A short stretch of helix that mixes carboxylates with hydrocarbon poses a chemical problem for any binder. Covering the greasy side chains also strips water from the charged ones, which then need new polar partners. The site studied here, on an acetolactate synthase from Massilia (possibly a single domain of it), was such a surface, and the binder was a nanobody. All structures and binding effects described below were inferred by computation, and none was observed experimentally.

Target sequence: MNDPHLPLRFSVPKTATLDTLEAVLAIARRGGLHLAALELDSSAAHDTVFLKLRALEPDLLDLFMTRLHNVIEIIDICPLPEKVARMHVA

Starting nanobody: QVQLQESGGGLVQAGGSLRLSCAASGRTSGIISYGWFRQAPGKEREFVAAIGVYTGSTKYVDSVKGRFTISRDNSKNTVYLEMNSLKPEDTAVYYCGARLSPRGSVEDPDGMDYWGQGTQVTVSS

This is the structural model for those sequences.
């Protein structure tokens, strides 16, 4: 398993969760990325999305992140270290 | 519309250390990776190290592995090259480069969209 991975989290208002997920997944698909994990946590005032993507090379993941910052409804985007990502897996 | 400003070069004895900085300004939001390259007199510009902006993925030329460390301060748009155990063959002008797209490997100087002006590193014995 030598393909690079990018775990990240982002927050969205609950009114925009489905539209935002659709947009984010479309960006990933068009960028040639593969979905390794996806989790939604609705316990807080905003929805938190944990997303792990895989790509053939790190450049594609870095390009994805530049595009992700253009999604209007996303409040907060954070690449995750591996141990922080484990804290959010139920 | 990206400006890159290198600093931190100088004269150092073999075995010594230097830390180079590359401050990025302007429209930096599209940059996917930064690289350090070097050029000795009469030679082609060669790859030294690269770092991905969001992944933090690093790559080094073999001759500097274990001696040089590339890093980035996200809050300052600044890329660093920590150079330790310097050798006379490390003498060169060091250039910072930035890429907007994955149109080649991070090692390819032709893939850089922007360059800094360079900073001289001289390692004496």
């Amino acid at each position: 398993m030598n393909d690079p991975h990018l775990p990240l989290r982002f927050s969205v208002p609950k009114t925009a969760t489905l539209d935002t997920l659709e947009a984010v997944l479309a960006i990933a698909r068009r960028g040639g990325l593969h979905l390794a994990a996806l989790e939604l946590d609705s316990s807080a005032a905003h929805d938190t999305v944990f997303l792990k993507l895989r790509a053939l090379e790190p450049d594609l993941l870095d390009l994805f992140m530049t595009r992700l910052h253009n999604v209007i409804e996303i409040i907060d985007i954070c690449p995750l270290p591996e141990k922080v990502a484990r804290m959010h897996v139920a | 519309q990206v400006q890159l400003q290198e600093s931190g070069g100088g004269l150092v004895q073999a075995g010594g250390s230097l830390r180079l900085s590359c401050a990025a300004s302007g429209r930096t939001s599209g940059i996917i990776s930064y690289g350090w390259f070097r050029q000795a007199p009469g030679k082609e510009r060669e790859f030294v190290a690269a770092i991905g902006v969001y992944t933090g993925s690093t790559k080094y030329v073999d001759s500097v592995k274990g001696r040089f460390t590339i890093s980035r301060d996200n809050s300052k748009n600044t890329v660093y090259l920590e150079m330790n155990s310097l050798k006379p063959e490390d003498t060169a002008v060091y250039y910072c480069g930035a890429r907007l797209s994955p149109r080649g490997s991070v090692e390819d100087p032709d893939g850089m969209d922007y360059w800094g002006q360079g900073t001289q590193v001289t390692v004496s014995s």

Residues are numbered sequentially along each chain, without an antibody numbering scheme, and substitutions always refer to the nanobody. In the starting model, CDR2 lay against the target's helix: Tyr54 and Thr55 hydrogen-bonded to target Asp62, and Ser57 rested on target Pro58. Ile32 in CDR1 and Pro102 in CDR3 covered target Asp59 and Leu63, while Arg99 in CDR3 formed a salt bridge with that aspartate. This design served as the first lead.

The first candidate, T55F+L100P, was predicted to diminish binding sharply. No reliable complex emerged. Thr55 had bonded to target Asp62 and packed against target Leu61, whereas Leu100 only grazed target Leu63. Phenylalanine has no hydroxyl to offer a carboxylate, and proline could have distorted CDR3, so either substitution might have been responsible.

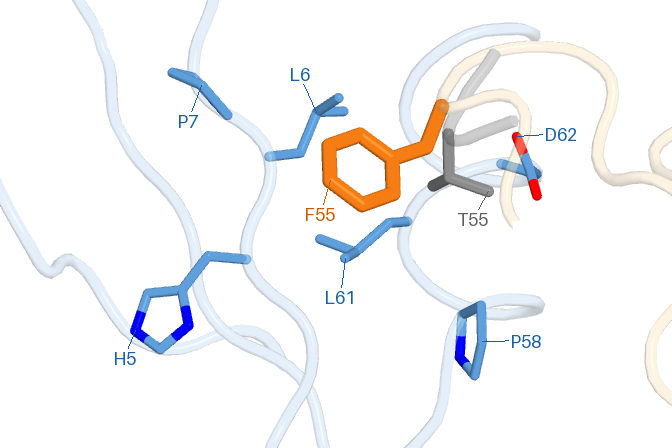
T55F laid onto the earlier pose near target Leu61 and Asp62, with the old side chain gray, the new one orange and target residues blue. These views use one predicted model apiece and draw its polar contacts as dashes; a bond that most other predictions lack is treated as absent in the text.

With S29F+G52K+G104Y, predicted affinity fell steeply. The nanobody's three small residues had only brushed the target, at Thr66, Asp62 and Asp59 respectively, yet enlarging them together left no credible binding geometry. Crowding was a possible cause, since a residue that makes little contact need not have room to grow.

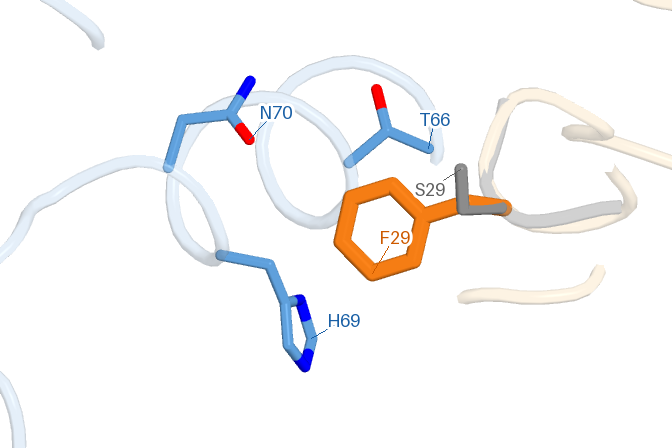
S29F overlaid on the earlier pose, with target Thr66, His69 and Asn70.

S29R+G52F underperformed in silico by a wide margin. The model could no longer place the nanobody with confidence. Charge and aromatic ring had traded places relative to the previous candidate, which suggested that bulk near target Thr66 or Asp62 mattered more than its chemistry.

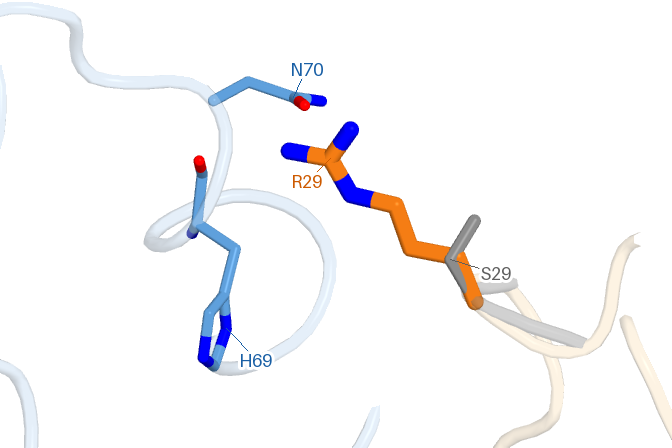
S29R superimposed on the earlier pose beside target His69 and Asn70.

S57Y+L100R was predicted to strengthen binding and became the current lead. Tyr57 kept the serine's contact with target Pro58, reached target Pro4 and hydrogen-bonded to the backbone of target His5. The nanobody's Val53 also gained a backbone bond to target Asp62, while Arg100, like the leucine before it, scarcely met target Leu63. Aromatic rings pack well against prolines, making the tyrosine the likelier contributor, although it was not tested alone.

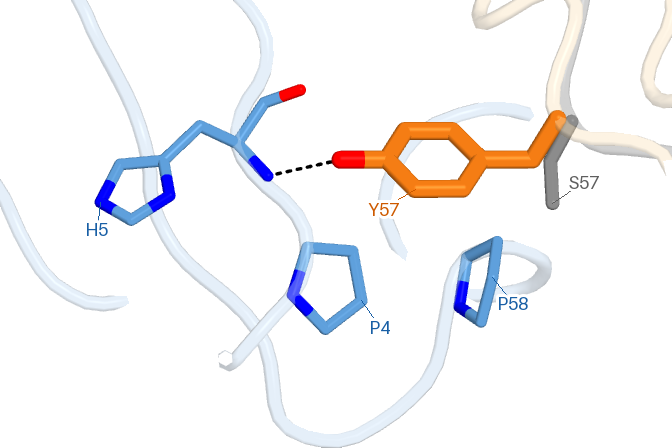
S57Y with target Pro4, His5 and Pro58.

For G52R+Y57S, predicted affinity dropped far below that of the current lead. No dependable pose remained. Serine gave up the tyrosine's reach toward the target's N-terminus, but it had been compatible with docking in the starting design. Suspicion therefore fell on Arg52, which may not have fitted beside target Asp62 despite its complementary charge.

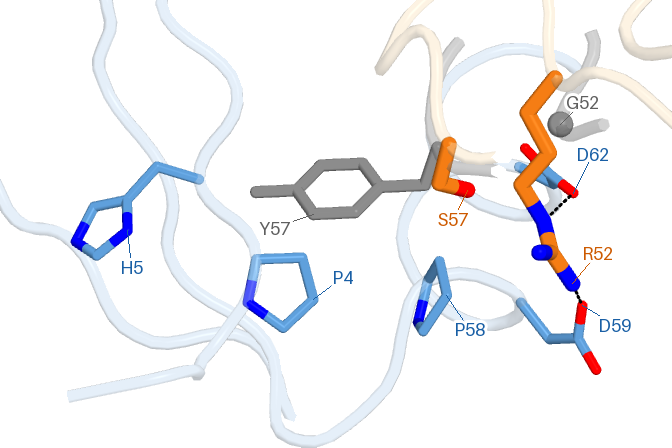
G52R and Y57S among target Pro4, His5, Pro58, Asp59 and Asp62.

The candidate carrying G30Q+V53N outperformed in silico and took over as the current lead. Gln30 remained in marginal contact with target Thr66, and Asn53 lost the backbone bond that valine had made to target Asp62. Elsewhere in the nanobody, Ser29 settled against target His69, and Tyr57 left target Pro4 and His5 to hydrogen-bond with target Asp59. The benefit may thus have come indirectly, through a reseating of the loops.

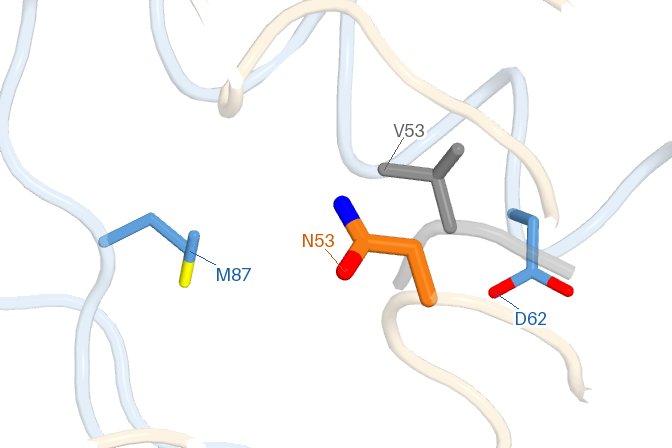
V53N with target Asp62 and Met87.

N53S+Y54M was predicted to weaken binding greatly. The complex lost any well-defined arrangement. Asn53 had contributed little direct contact, but the nanobody's Tyr54 had stretched across target Asp62, Met65, Thr66 and His69, hydrogen-bonding to the histidine. Flexible methionine offers neither a flat ring nor a hydroxyl, which may have accounted for part of the loss.

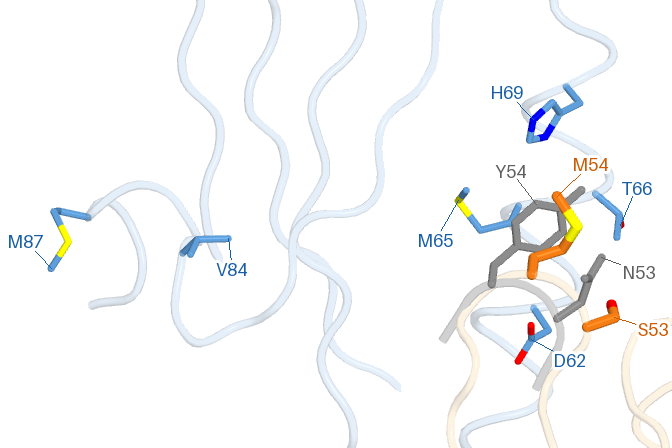
Y54M and N53S facing target Asp62, Met65, Thr66 and His69.

Predicted affinity fell with T28Y+Y57W. Position 28 of CDR1 made no lasting contact with either side chain. Trp57 still lay on target Pro58, but its hydrogen bond went to target Asp62 in place of Asp59. The larger ring perhaps served an aspartate that already had partners at the expense of the other.

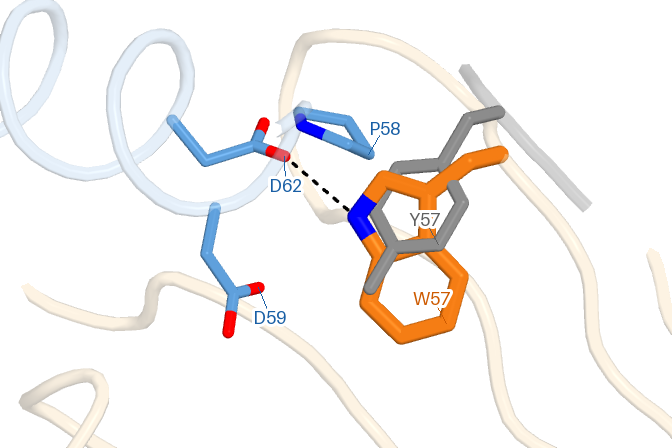
Y57W beside target Pro58, Asp59 and Asp62.

R27G+S29N+Y57I underperformed the current lead in silico. Position 27 stayed clear of the target, and Asn29 met target His69 as serine had. Ile57 preserved the packing on target Pro58 but could not donate a hydrogen bond to target Asp59. That missing bond was the most visible explanation, though the new glycine might also have loosened CDR1.

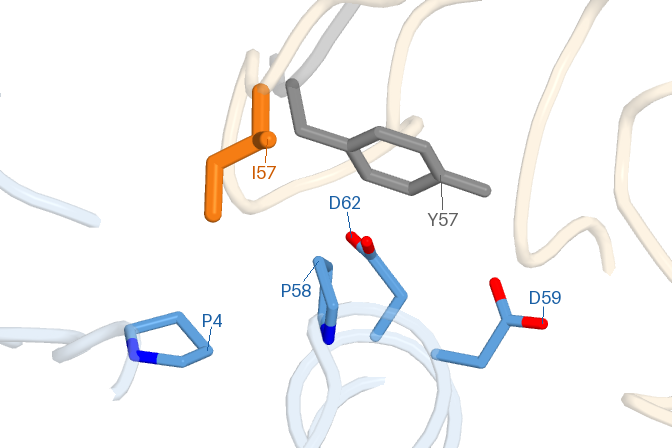
Y57I with target Pro4, Pro58, Asp59 and Asp62.

The combination S29T+I32K+Y54W was predicted to diminish binding severely. It yielded no trustworthy pose. Threonine was a modest change beside target His69, but Lys32 brought a charge to where isoleucine had covered target Leu63, and Trp54 replaced the tyrosine's hydroxyl-bearing ring with a broader one. Either could have disturbed the fit along the helix.

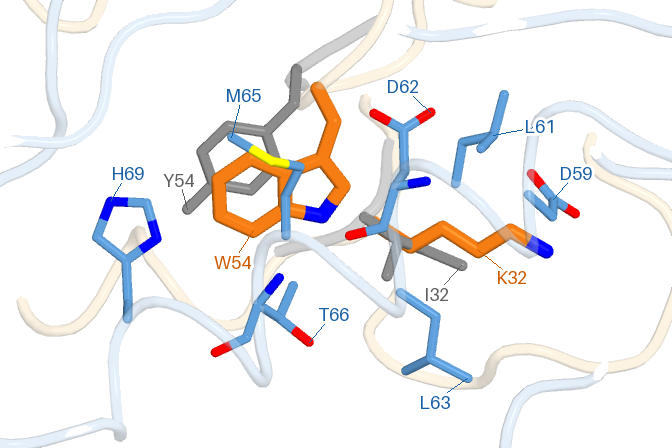
Y54W and I32K laid onto the earlier pose along the target helix from Asp59 to His69.

I31L+R99G+R100M brought a large fall in predicted affinity. The nanobody stayed docked, and positions 31 and 100 kept their faint contacts with target Thr66 and Leu63. Gly99, however, could not make the salt bridge to target Asp59, and the nanobody's Tyr57 and Pro102 lost that residue too. The arginine appeared to organize a cluster of interactions around the carboxylate.

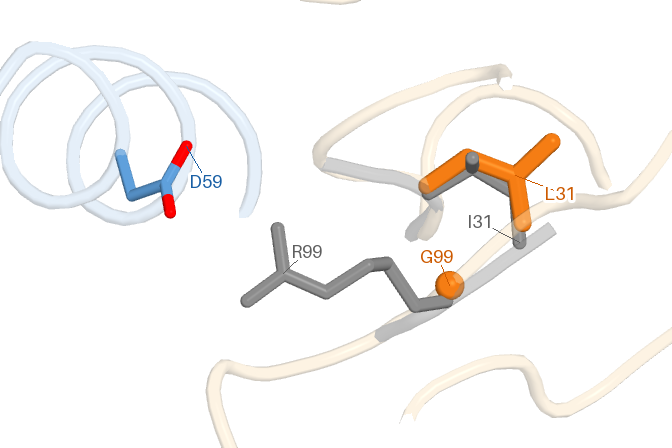
I31L and R99G, shown with target Asp59.

I32L+Y57E+R99A was predicted to weaken binding drastically. No convincing complex was found. Alanine removed the positive partner of target Asp59, while Glu57 put a negative charge where tyrosine had donated a bond to it, a likely source of repulsion. Any effect of reshaping the nanobody's Ile32 against target Leu63 could not be separated out.

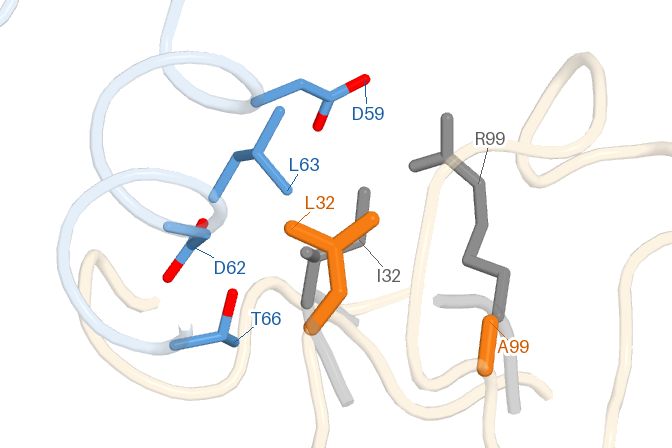
I32L and R99A with target Asp59, Asp62, Leu63 and Thr66.

With T28S+Y54A, the candidate underperformed in silico. Ser28 remained out of contact. Ala54 retained the backbone bond to target Asp62 and touched target Met65, but no longer reached target Thr66 or His69, and the nanobody's Tyr57 swung from target Asp59 back to Pro4 and His5. The tyrosine at 54 thus seemed useful without being indispensable for docking.

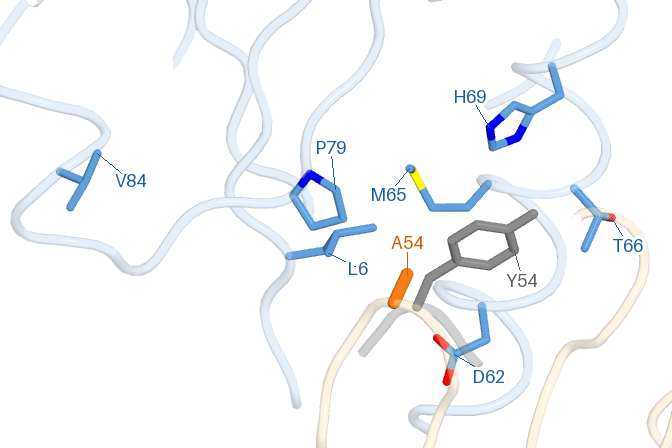
Y54A opposite target Asp62, Met65, Thr66 and His69.

Predicted affinity fell heavily for S29N+I32T+G52E. Its placement on the target was unresolved. Asn29 had already appeared in a docked candidate, which pointed to the other substitutions: Thr32 offered less hydrocarbon to target Leu63, and Glu52 introduced both bulk and like charge next to target Asp62.

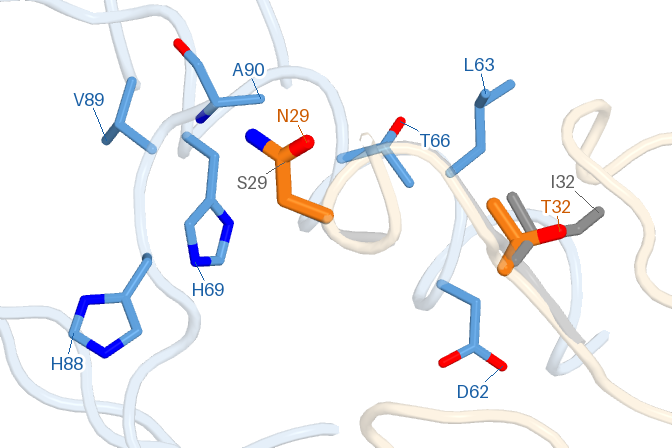
I32T and S29N overlaid on the earlier pose, with target Asp62, Leu63, Thr66 and His69.

T28G+G52D+Y57W was predicted to diminish binding greatly. The model gave no secure pose, although Trp57 had previously permitted one and position 28 had no steady contact to lose. Asp52 was the more probable cause, since it would have set one carboxylate close to another, that of target Asp62.

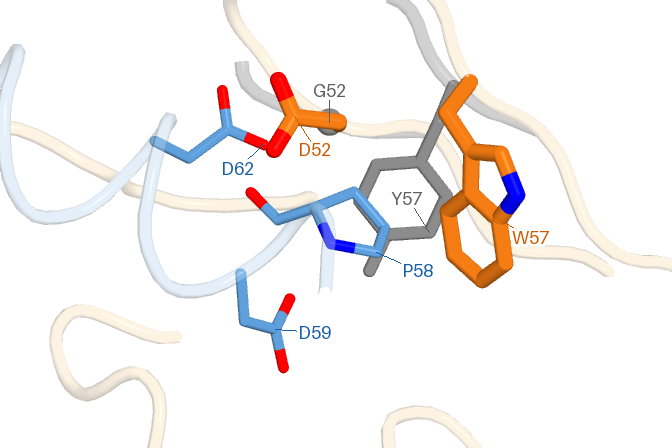
Y57W and G52D superimposed on the earlier pose near target Pro58, Asp59 and Asp62.

S29N+I31T+G104N was predicted to boost binding and was adopted as the current lead. Asn29 still packed against target His69, Thr31 only skimmed target Thr66, and Asn104 made no persistent contact. The new interaction came from the nanobody's unchanged Gln30, which hydrogen-bonded to the backbone of target Thr66. The substitutions flanking it may have helped position its amide, but none could be credited individually.

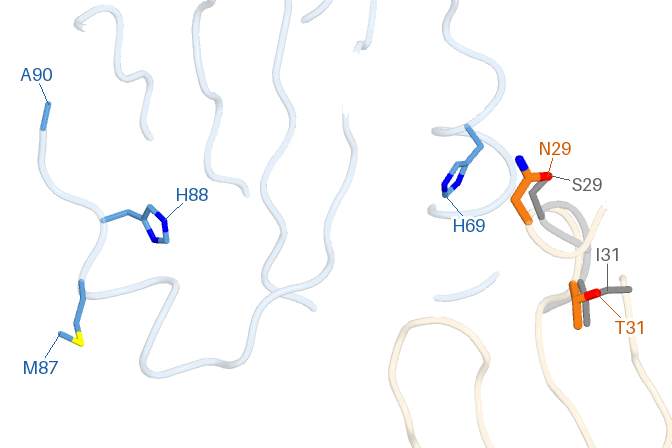
S29N and I31T with target His69, Met87, His88 and Ala90.

Q30S+Y54L+Y57F underperformed severely in silico. A reliable pose was no longer obtained. Ser30 was probably too short to reach the backbone of target Thr66, and Leu54 and Phe57 lacked the hydroxyls that had bonded to target His69 and Asp59. Polar anchoring was thus put at risk across both CDR1 and CDR2.

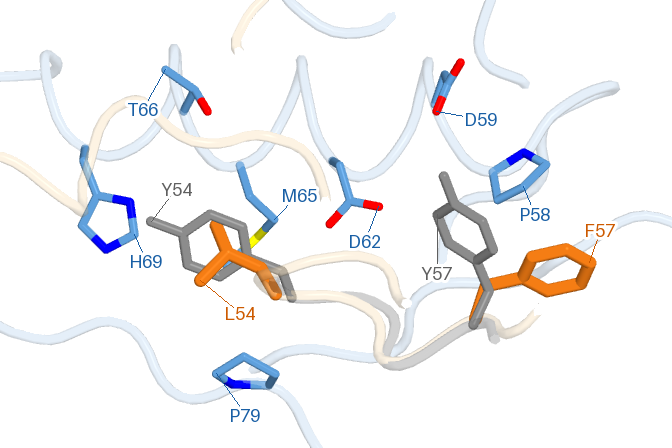
Y54L and Y57F with target Pro58, Asp59, Asp62, Met65, Thr66 and His69.

G52L+T55S was predicted to weaken binding. Leu52 was accommodated against target Pro58 and Asp62, so a side chain at this position did not always prevent docking. Ser55 kept the hydrogen bonds to target Asp62 but lost threonine's packing there and on target Leu61. The nanobody's Ile32 left target Leu63, and its Tyr57 exchanged target Asp59 for Pro4 and His5. A restored backbone bond from Asn53 to target Asp62 apparently did not compensate for the shift.

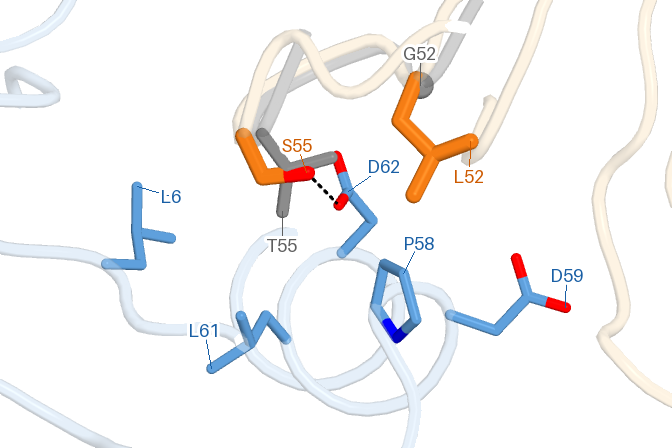
T55S and G52L among target Leu6, Pro58, Asp59, Leu61 and Asp62.

T31N+N53D+Y54L sent predicted affinity sharply down. The binding mode became indeterminate. Position 31 had been peripheral, but Asp53 added a negative charge near target Asp62, and Leu54 could not reproduce the tyrosine's bond to target His69. Since alanine at 54 had allowed docking, losing the ring was unlikely to be the whole explanation.

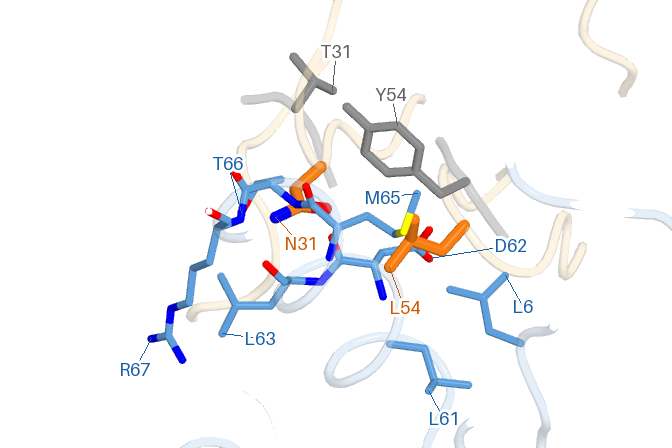
Y54L and T31N laid onto the earlier pose, with target Leu61, Asp62, Met65 and Thr66.

The best design overall was the lead that carried S57Y+L100R, G30Q+V53N and S29N+I31T+G104N. It far outperformed the starting nanobody in silico, and its interface was modelled with confidence.

Final nanobody: QVQLQESGGGLVQAGGSLRLSCAASGRTNQTISYGWFRQAPGKEREFVAAIGNYTGYTKYVDSVKGRFTISRDNSKNTVYLEMNSLKPEDTAVYYCGARRSPRNSVEDPDGMDYWGQGTQVTVSS

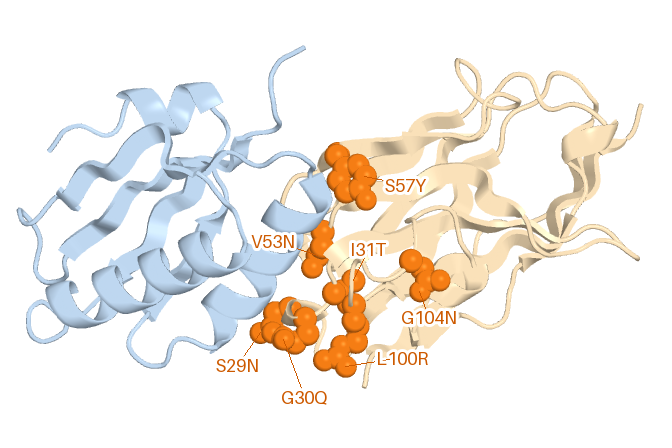
The final complex, with the target pale blue, the nanobody pale orange and side chains that differ from the start as orange spheres.

Taken together, the predictions favored a binder that supplied partners to both target aspartates while covering the hydrocarbon around them. Target Asp62 was served by the backbone of the nanobody's Tyr54 and by Thr55, whose small, branched, hydroxyl-bearing side chain also packed on target Leu61. Target Asp59 called for a positive charge at nanobody position 99 and a ring with a hydrogen-bond donor at 57, best supplied by a tyrosine that also rested on target Pro58. The nanobody's Ile32 and Pro102 provided nonpolar cover for target Leu63. Farther along the helix, the models favored tyrosine at 54 against target Met65 and His69, a long amide at 30 for the backbone of target Thr66, and a small polar residue at 29 beside target His69.

The predictions disfavored acidic residues at nanobody positions 52, 53 and 57, any side chain tried in place of Gly52, and the replacement of Ile32, Tyr54, Thr55 or Arg99. Because substitutions were always made in groups, these preferences were inferences from recurring patterns. They pointed toward preserving the compact core around the two aspartates and adding polar contacts at its edges.